A binder for this site on TorD, a molecular chaperone from Geovibrionaceae, faced a mixed chemical problem. Nonpolar side chains lay among acidic and basic ones, on a surface made of both helices and loops. Burying a nonpolar group generally helps association, but burying a polar group costs it its water, and a well-placed partner has to repay that cost.

A series of nanobody variants was ranked against this surface. All structures and effects on binding described here were estimated by modeling, and none was tested by experiment.

The target sequence: MNVNEVCETHKGRDVTFNIFSRVFNDVPDDFSDKLAADTCAYLVSVAEASENGDLKKGAQILNTLLPADKSNLESWFAENRLDRAKDFTFLFVLGQGSVSSYESVYRSPERLIKQEPWSEVKAAYALNGFKKADSNKTIEDHVSLELQFMGLLSKKAAELLQNEDFDGAEIKLKAQKDFYNNHIIKWVPDFCDKVISKSERLHTQFYVAYAYLLKGFLTEDMLFLEDLLGG

The starting nanobody: QVQLVESGGGLVQAGGSLRLSCAASGFIDNIYVTAWYRQAPGKQRELVAAILKYDGTFYADFVKGRFTISRGNAKNTVYLQMNSLSVEDTAVYYCATKERGGQTNEFDYWGQGTQVTVSS

Residues were numbered sequentially along each chain, without an antibody numbering scheme. Each trial made mutations in the binder, in or around its recognition loops (CDR1, CDR2 and CDR3), and was compared with the parent sequence, meaning the best design up to that point.

Trial 1 combined Leu52Gly in CDR2 with Glu106Phe in CDR3 and was strongly disfavored by the calculation. Leu52 had rested against Ala85, Lys86 and Thr89 of the target, while Glu106 had only grazed target Ile113. The variant could not be placed reliably, so its contacts were unknown. Glycine removes a side chain and loosens the backbone, which plausibly weakened the predicted fit, although the phenylalanine could also have contributed.

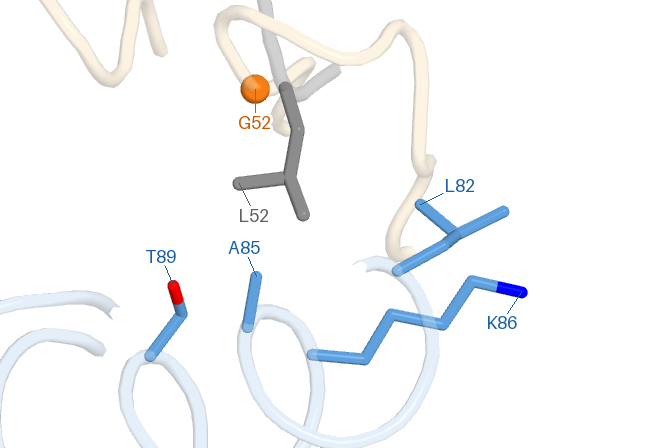
Leu52Gly is shown beside target Leu82, Ala85, Lys86 and Thr89, with the old side chain in gray, the new residue in orange and target residues in blue. The close-ups each come from a single predicted structure, whose polar contacts are dashed; some don't hold up in repeat predictions, and the text doesn't count them.

In trial 2, the calculation disfavored Gly101Arg with Tyr109Asp, both in CDR3. The backbone of Gly101 had formed a hydrogen bond to target Asp26; arginine instead brought a positive charge near target Lys137, a likely source of repulsion. Asp109 lacked even the tyrosine's marginal contact with that lysine. Binder Arg100 gained a salt bridge to target Asp26 but lost its hydrogen bond to the backbone of target Pro28, and binder Asn105 lost its bond to the backbone of target Phe92.

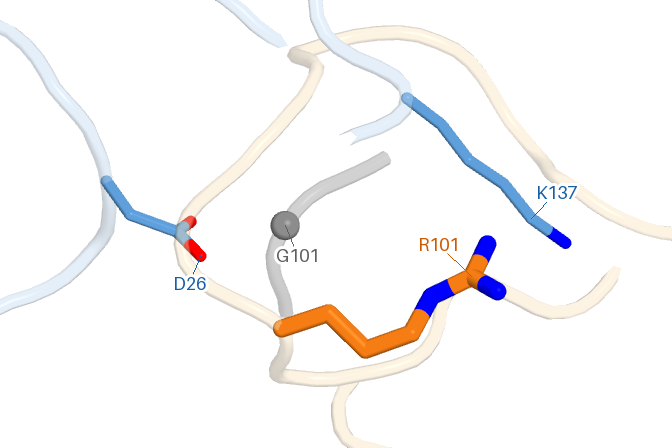
Gly101Arg is shown with target Asp26 and Lys137.

Trial 3 introduced Lys98Arg and Gln103Tyr into CDR3, and the pair was disfavored. Arg98 kept the lysine's packing against target Val93 and added a salt bridge to target Asp26. Tyr103 lay against target Ile139, whereas the glutamine had merely brushed target Tyr102. Binder Arg100 again lost its bond to target Pro28, but the contacts otherwise looked like gains and did not readily explain the result.

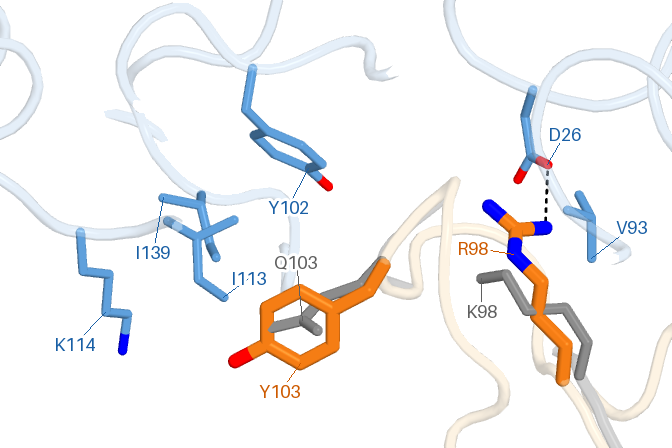
Gln103Tyr and Lys98Arg are shown among target Asp26, Val93, Tyr102 and Ile139.

Leu52Arg and Tyr109Glu, in trial 4, were strongly disfavored. No dependable binding geometry emerged. Tyr109 had made little contact, so suspicion fell on position 52, where a positive side chain replaced a leucine that had packed against target Lys86. Together with trial 1, this suggested a preference for nonpolar packing there, though neither trial changed Leu52 alone.

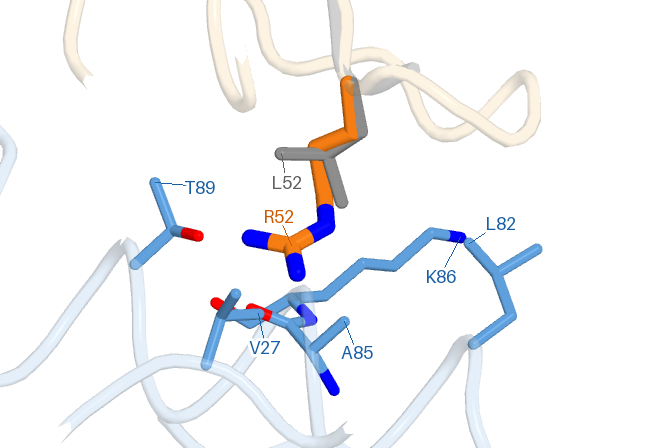
Leu52Arg is overlaid on the earlier design's pose, near target Ala85, Lys86 and Thr89.

Trial 5 tested the CDR3 mutations Arg100Ile and Phe107Tyr, which the calculation disfavored. Arg100 had hydrogen-bonded to the target backbone at Val27 and Pro28 and formed a salt bridge with target Asp29. An isoleucine side chain can do neither, and it scarcely reached target Asp26. Phe107 had covered target Val93 and Leu94, while the more polar tyrosine retained only Val93. Either loss could have mattered, and the starting design remained the parent sequence.

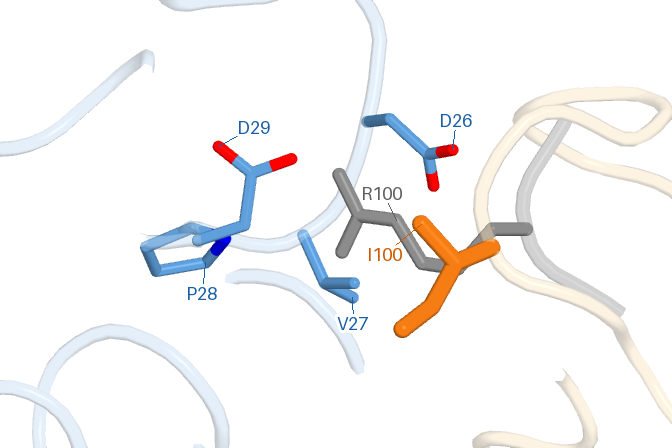
Arg100Ile is shown with target Asp26, Val27, Pro28 and Asp29.

Trial 6 paired Phe58Met in CDR2 with Gln103Glu and was favored by the calculation. Methionine met the same target residues as phenylalanine, namely Lys86, Thr89, Phe90 and Leu94, and its flexible chain may have fitted them more comfortably. Glu103 formed a salt bridge with target Lys114 and engaged target Ile139 through packing and a hydrogen bond between backbones. Although binder Arg100 lost its bond to target Pro28, both mutations entered the parent sequence, their separate contributions unresolved.

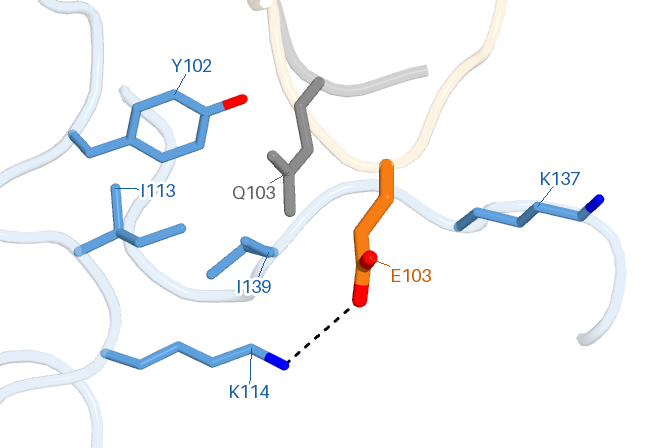
Gln103Glu is shown near target Tyr102, Lys114 and Ile139.

The reversion Met58Phe, joined by Phe107Leu in trial 7, was disfavored. Position 58 kept its partners, but the smaller Leu107 held target Val93 without reaching Leu94. Elsewhere, binder Ala50 settled against that leucine and binder Asn105 gained a hydrogen bond to target His142. This trial alone could not distinguish a poorer fit at 58 from reduced coverage at 107.

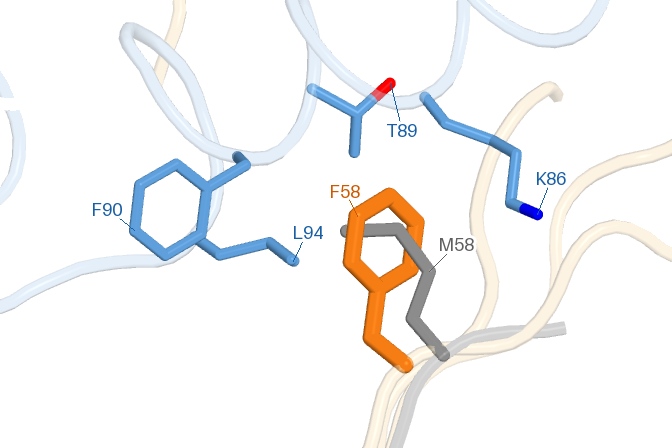
Met58Phe is shown against target Lys86, Thr89, Phe90 and Leu94.

For trial 8, Gly56Glu in CDR2 accompanied Asn105His in CDR3, and the calculation strongly disfavored the variant. Glu56 made a salt bridge with target Lys86, and both it and binder Tyr54 packed against target Leu82. In the parent sequence, Asn105 had touched target Phe92 and hydrogen-bonded to target Ser101 and, through its own backbone, to target Tyr102. Histidine kept Phe92 but exchanged those bonds for contact with target Phe88 and a bond to target His142. The asparagine's particular bonding geometry may have been worth more than all the added contacts.

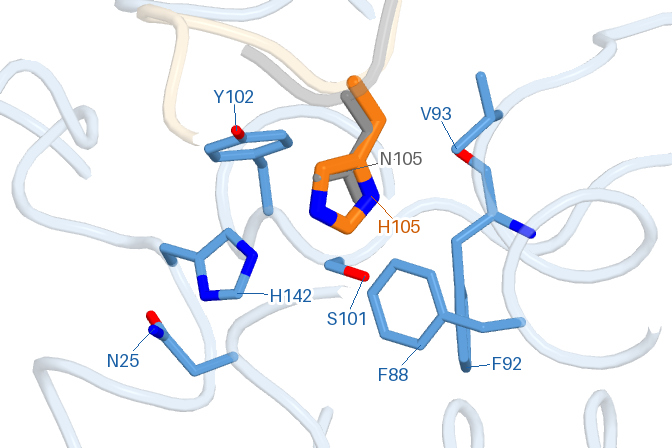
Asn105His is shown among target Phe88, Phe92, Ser101, Tyr102 and His142.

Trial 9 replaced two glycines, through Gly56Met and Gly101Arg, and was heavily disfavored. Gly56 had lain at the edge of target Leu82 and Lys86, and Gly101 had bonded to target Asp26. The modeled complex was too uncertain to reveal new contacts. Because Gly101Arg had also appeared in trial 2, a bulky cation at that position was a reasonable suspect.

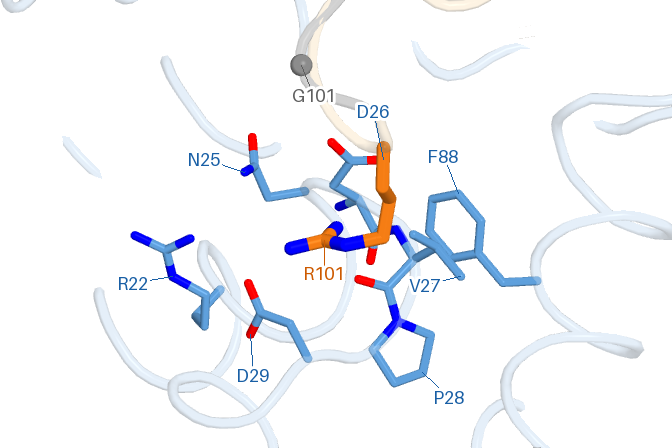
Gly101Arg is superimposed on the earlier design's pose, near target Arg22, Asn25 and Asp26.

Asn105Val and Phe107Trp made up trial 10, which was also strongly disfavored. Tryptophan preserved the packing against target Val93 and Leu94. Valine leaned on target Tyr102 but gave up the asparagine's hydrogen bonds and its contact with target Phe92. The visible losses were therefore at 105, although the larger ring at 107 might have carried its own cost.

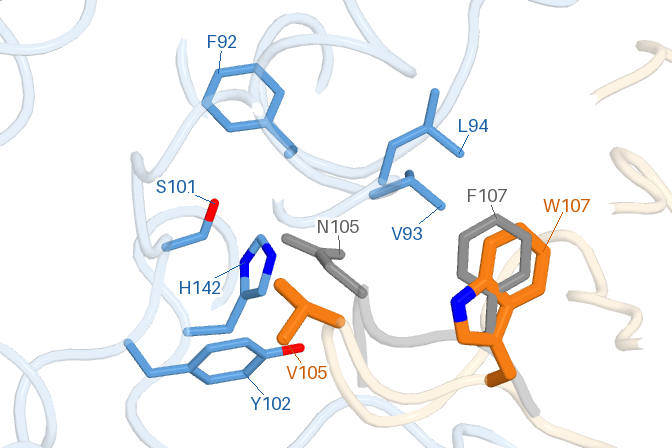
Asn105Val and Phe107Trp are shown with target Phe92, Val93, Leu94, Ser101 and Tyr102.

In trial 11, Tyr32Phe in CDR1 came with Met58Phe, and the calculation disfavored them. Removing the hydroxyl at 32 eliminated a hydrogen bond to target Thr89, though the ring still met target Val27 and now reached Ala85. Binder Leu52 gained packing against target Thr89, and binder Arg100 recovered its bond to target Pro28. Phe58 again matched the methionine's partners, so any preference at 58 was not evident from the contacts.

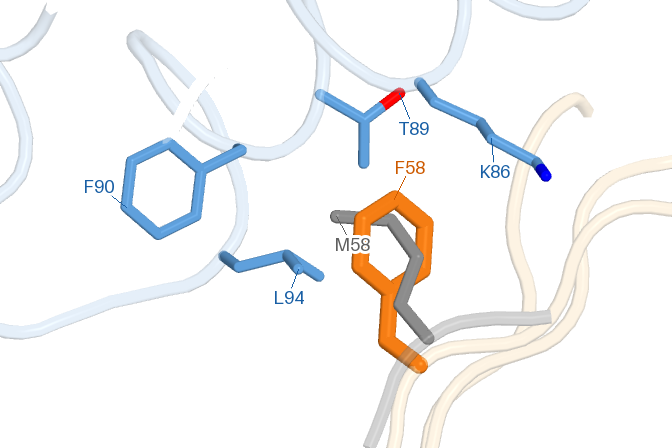
Met58Phe is shown beside target Lys86, Thr89, Phe90 and Leu94.

Trial 12 enlarged two CDR2 residues, with Ala50Met and Met58Trp, and was disfavored by a wide margin. Both original side chains had lain by target Leu94, the alanine only loosely. Adding bulk at both may have overcrowded this patch, but no trustworthy arrangement of the complex was obtained to confirm that.

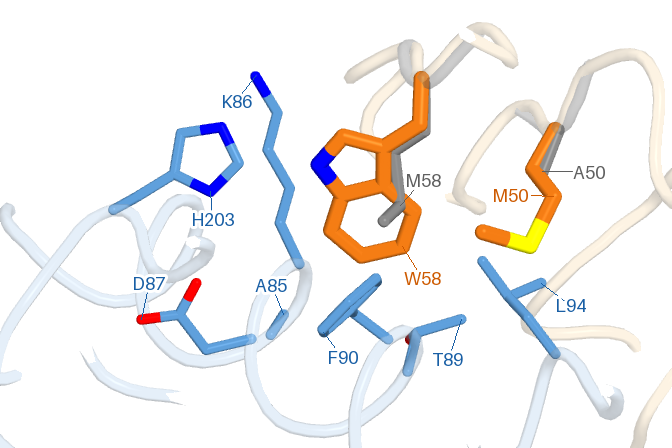
Met58Trp and Ala50Met are overlaid on the earlier design's pose, near target Lys86, Thr89, Phe90 and Leu94.

With Asp29Tyr in CDR1 and Phe107Leu, trial 13 came out about level with the parent sequence, which was retained. Neither residue at binder position 29 made lasting contact with the target. As in trial 7, Leu107 lost target Leu94 while binder Ala50 packed against it. Leucine thus seemed tolerable at 107, which pointed toward Met58Phe as the likelier liability in trial 7, consistent with trials 6 and 11.

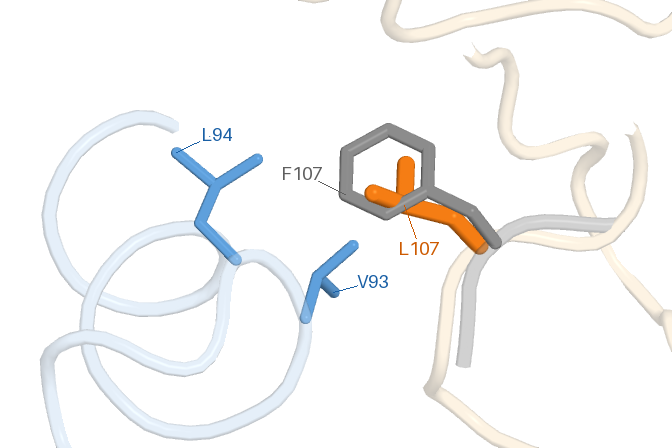
Phe107Leu is shown with target Val93 and Leu94.

Trial 14 made CDR3 more hydrophobic through Glu103Ile and Asn105Ile, a combination strongly disfavored by the calculation. Ile103 packed against target Lys137 and Ile139 but lacked the glutamate's salt bridge and backbone bond. Ile105 made only glancing contact with target Phe92 and Tyr102. Histidine, valine and isoleucine at 105 had now each accompanied a large decline, implicating the loss of asparagine without isolating it.

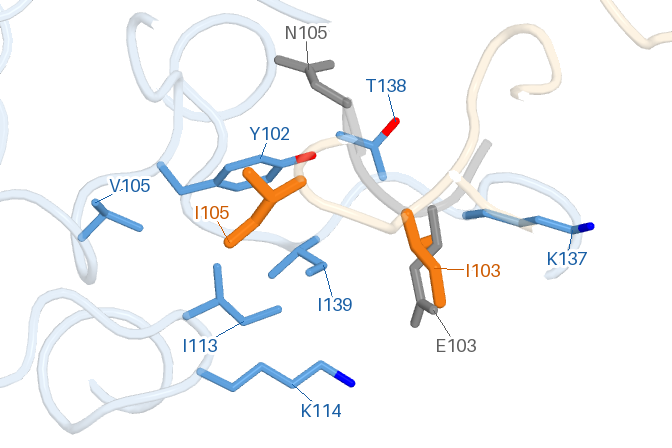
Asn105Ile and Glu103Ile are shown near target Tyr102, Lys114, Lys137 and Ile139.

Thr57Glu in CDR2 and Glu103Arg, in trial 15, were neither clearly favored nor disfavored and were not carried forward. Position 57 stayed at the fringe of target Lys86. Arg103 still packed against target Ile139 but lost the backbone bond and the salt bridge to target Lys114, while binder Asn105 gained a bond to the backbone of target Val99. Tolerance of this charge reversal suggested that the salt bridge was dispensable, unless the other changes compensated.

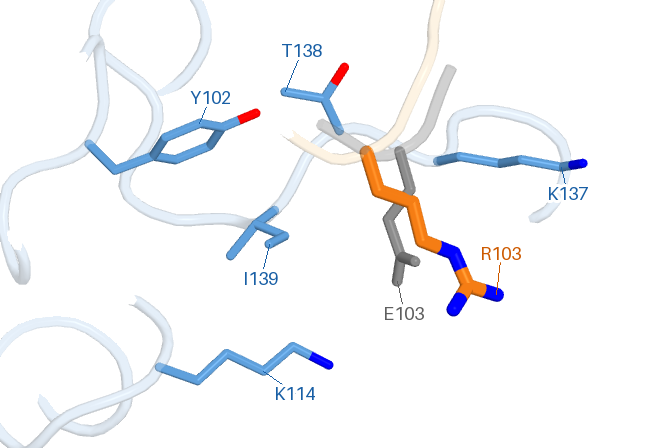
Glu103Arg is shown with target Lys114, Lys137, Thr138 and Ile139.

Trial 16 brought together Tyr54Glu in CDR2 and Glu103Tyr, and the calculation favored the result, which became the parent sequence. Tyr54 had had no stable partner, and glutamate only skimmed target Leu82. Tyr103 traded the contacts with target Lys114 and Ile139 for packing against target Lys137 and Thr138. A broad ring may have suited this loop, since even lysine offers a nonpolar stem. Tyr103 had also been present in the disfavored trial 3, so Lys98Arg or the different background may have accounted for that result.

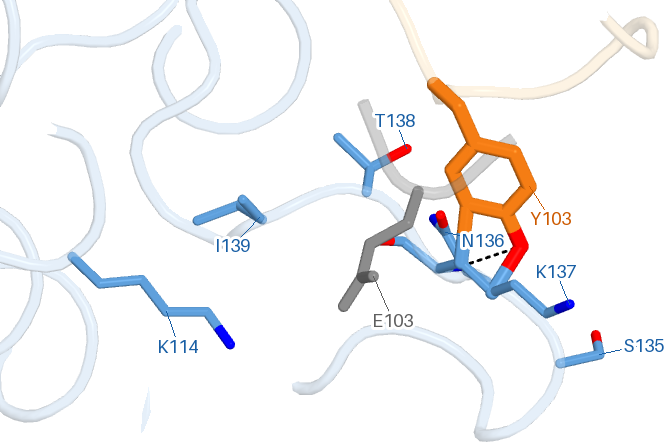
Glu103Tyr is shown beside target Lys114, Lys137, Thr138 and Ile139.

In trial 17, Gly56Tyr in CDR2 and Gly102Gln in CDR3 were favored, and both were kept. Each glycine had been in only faint contact with the target. Tyr56 now lay along target Lys86 and hydrogen-bonded to target His203, while Gln102 rested against target Asn25. Binder Glu54 gained packing against target Leu82, binder Glu99 a salt bridge to target Lys137, and binder Tyr103 a backbone bond with target Ile139. These gains apparently outweighed the lost contacts of binder Leu52 with target Ala85 and binder Met58 with target Lys86. Position 56 evidently had room for a side chain, so bulk there was unlikely to explain trials 8 and 9 by itself.

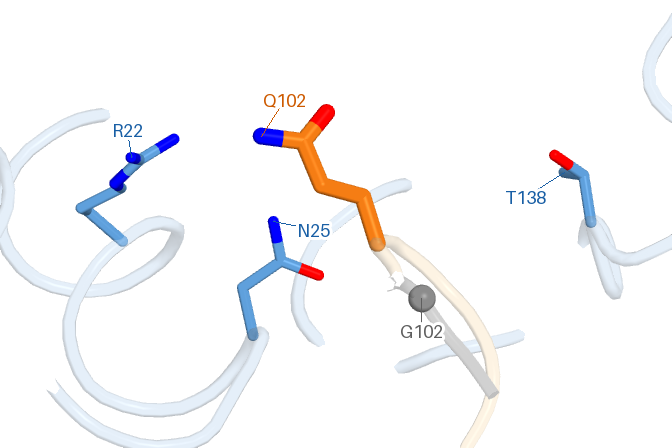
Gly102Gln is shown with target Arg22, Asn25 and Thr138.

This variant was the best of the series and was strongly favored over the start, from which it differed by Tyr54Glu, Gly56Tyr, Phe58Met, Gly102Gln and Gln103Tyr. Its interface was predicted with confidence.

The final sequence: QVQLVESGGGLVQAGGSLRLSCAASGFIDNIYVTAWYRQAPGKQRELVAAILKEDYTMYADFVKGRFTISRGNAKNTVYLQMNSLSVEDTAVYYCATKERGQYTNEFDYWGQGTQVTVSS

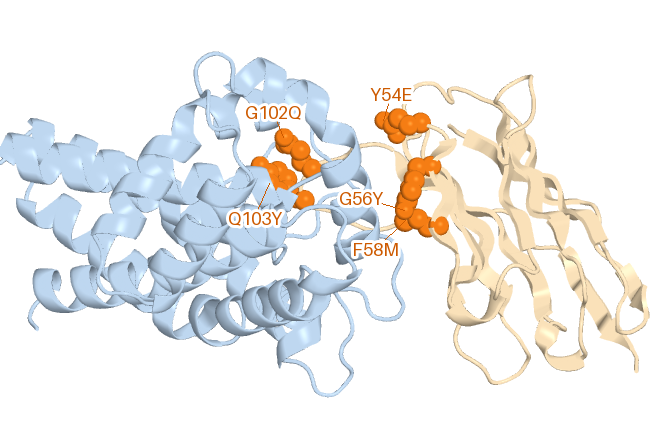
The whole final complex is shown with the target in pale blue, the binder in pale orange and the side chains that differ from the start as orange spheres.

Overall, the predictions favored a binder with moderately sized nonpolar side chains over the target surface from Lys86 to Leu94. Binder Leu52 and Met58 supplied these, helped by Ala50 and framework Leu47, while Phe107 covered target Val93 and Leu94, with leucine an apparently acceptable substitute. Beside them, binder Tyr32 and Tyr56 combined ring packing with hydrogen bonds.

In CDR3, the predictions favored well-placed polar groups: Arg100 and Gly101 against the target loop from Asp26 to Pro28, Asn105 bonded to target Ser101, Tyr102 and His142, and the acids Glu99 and Asp108 paired with target Lys137. The preferred design also set binder Gln102 against target Asn25 and binder Tyr103 among target Asn25, Lys132, Thr138, Ser144 and Leu145, with a hydrogen bond to target Gln148.

Since mutations always came in pairs, preferences at single positions remained inferences. Within that limit, the predictions argued against glycine or arginine at binder position 52, aromatic rings at 58, added bulk at 50 and 58 together, arginine at 101, and replacements that gave up the hydrogen bonds of Arg100 or Asn105.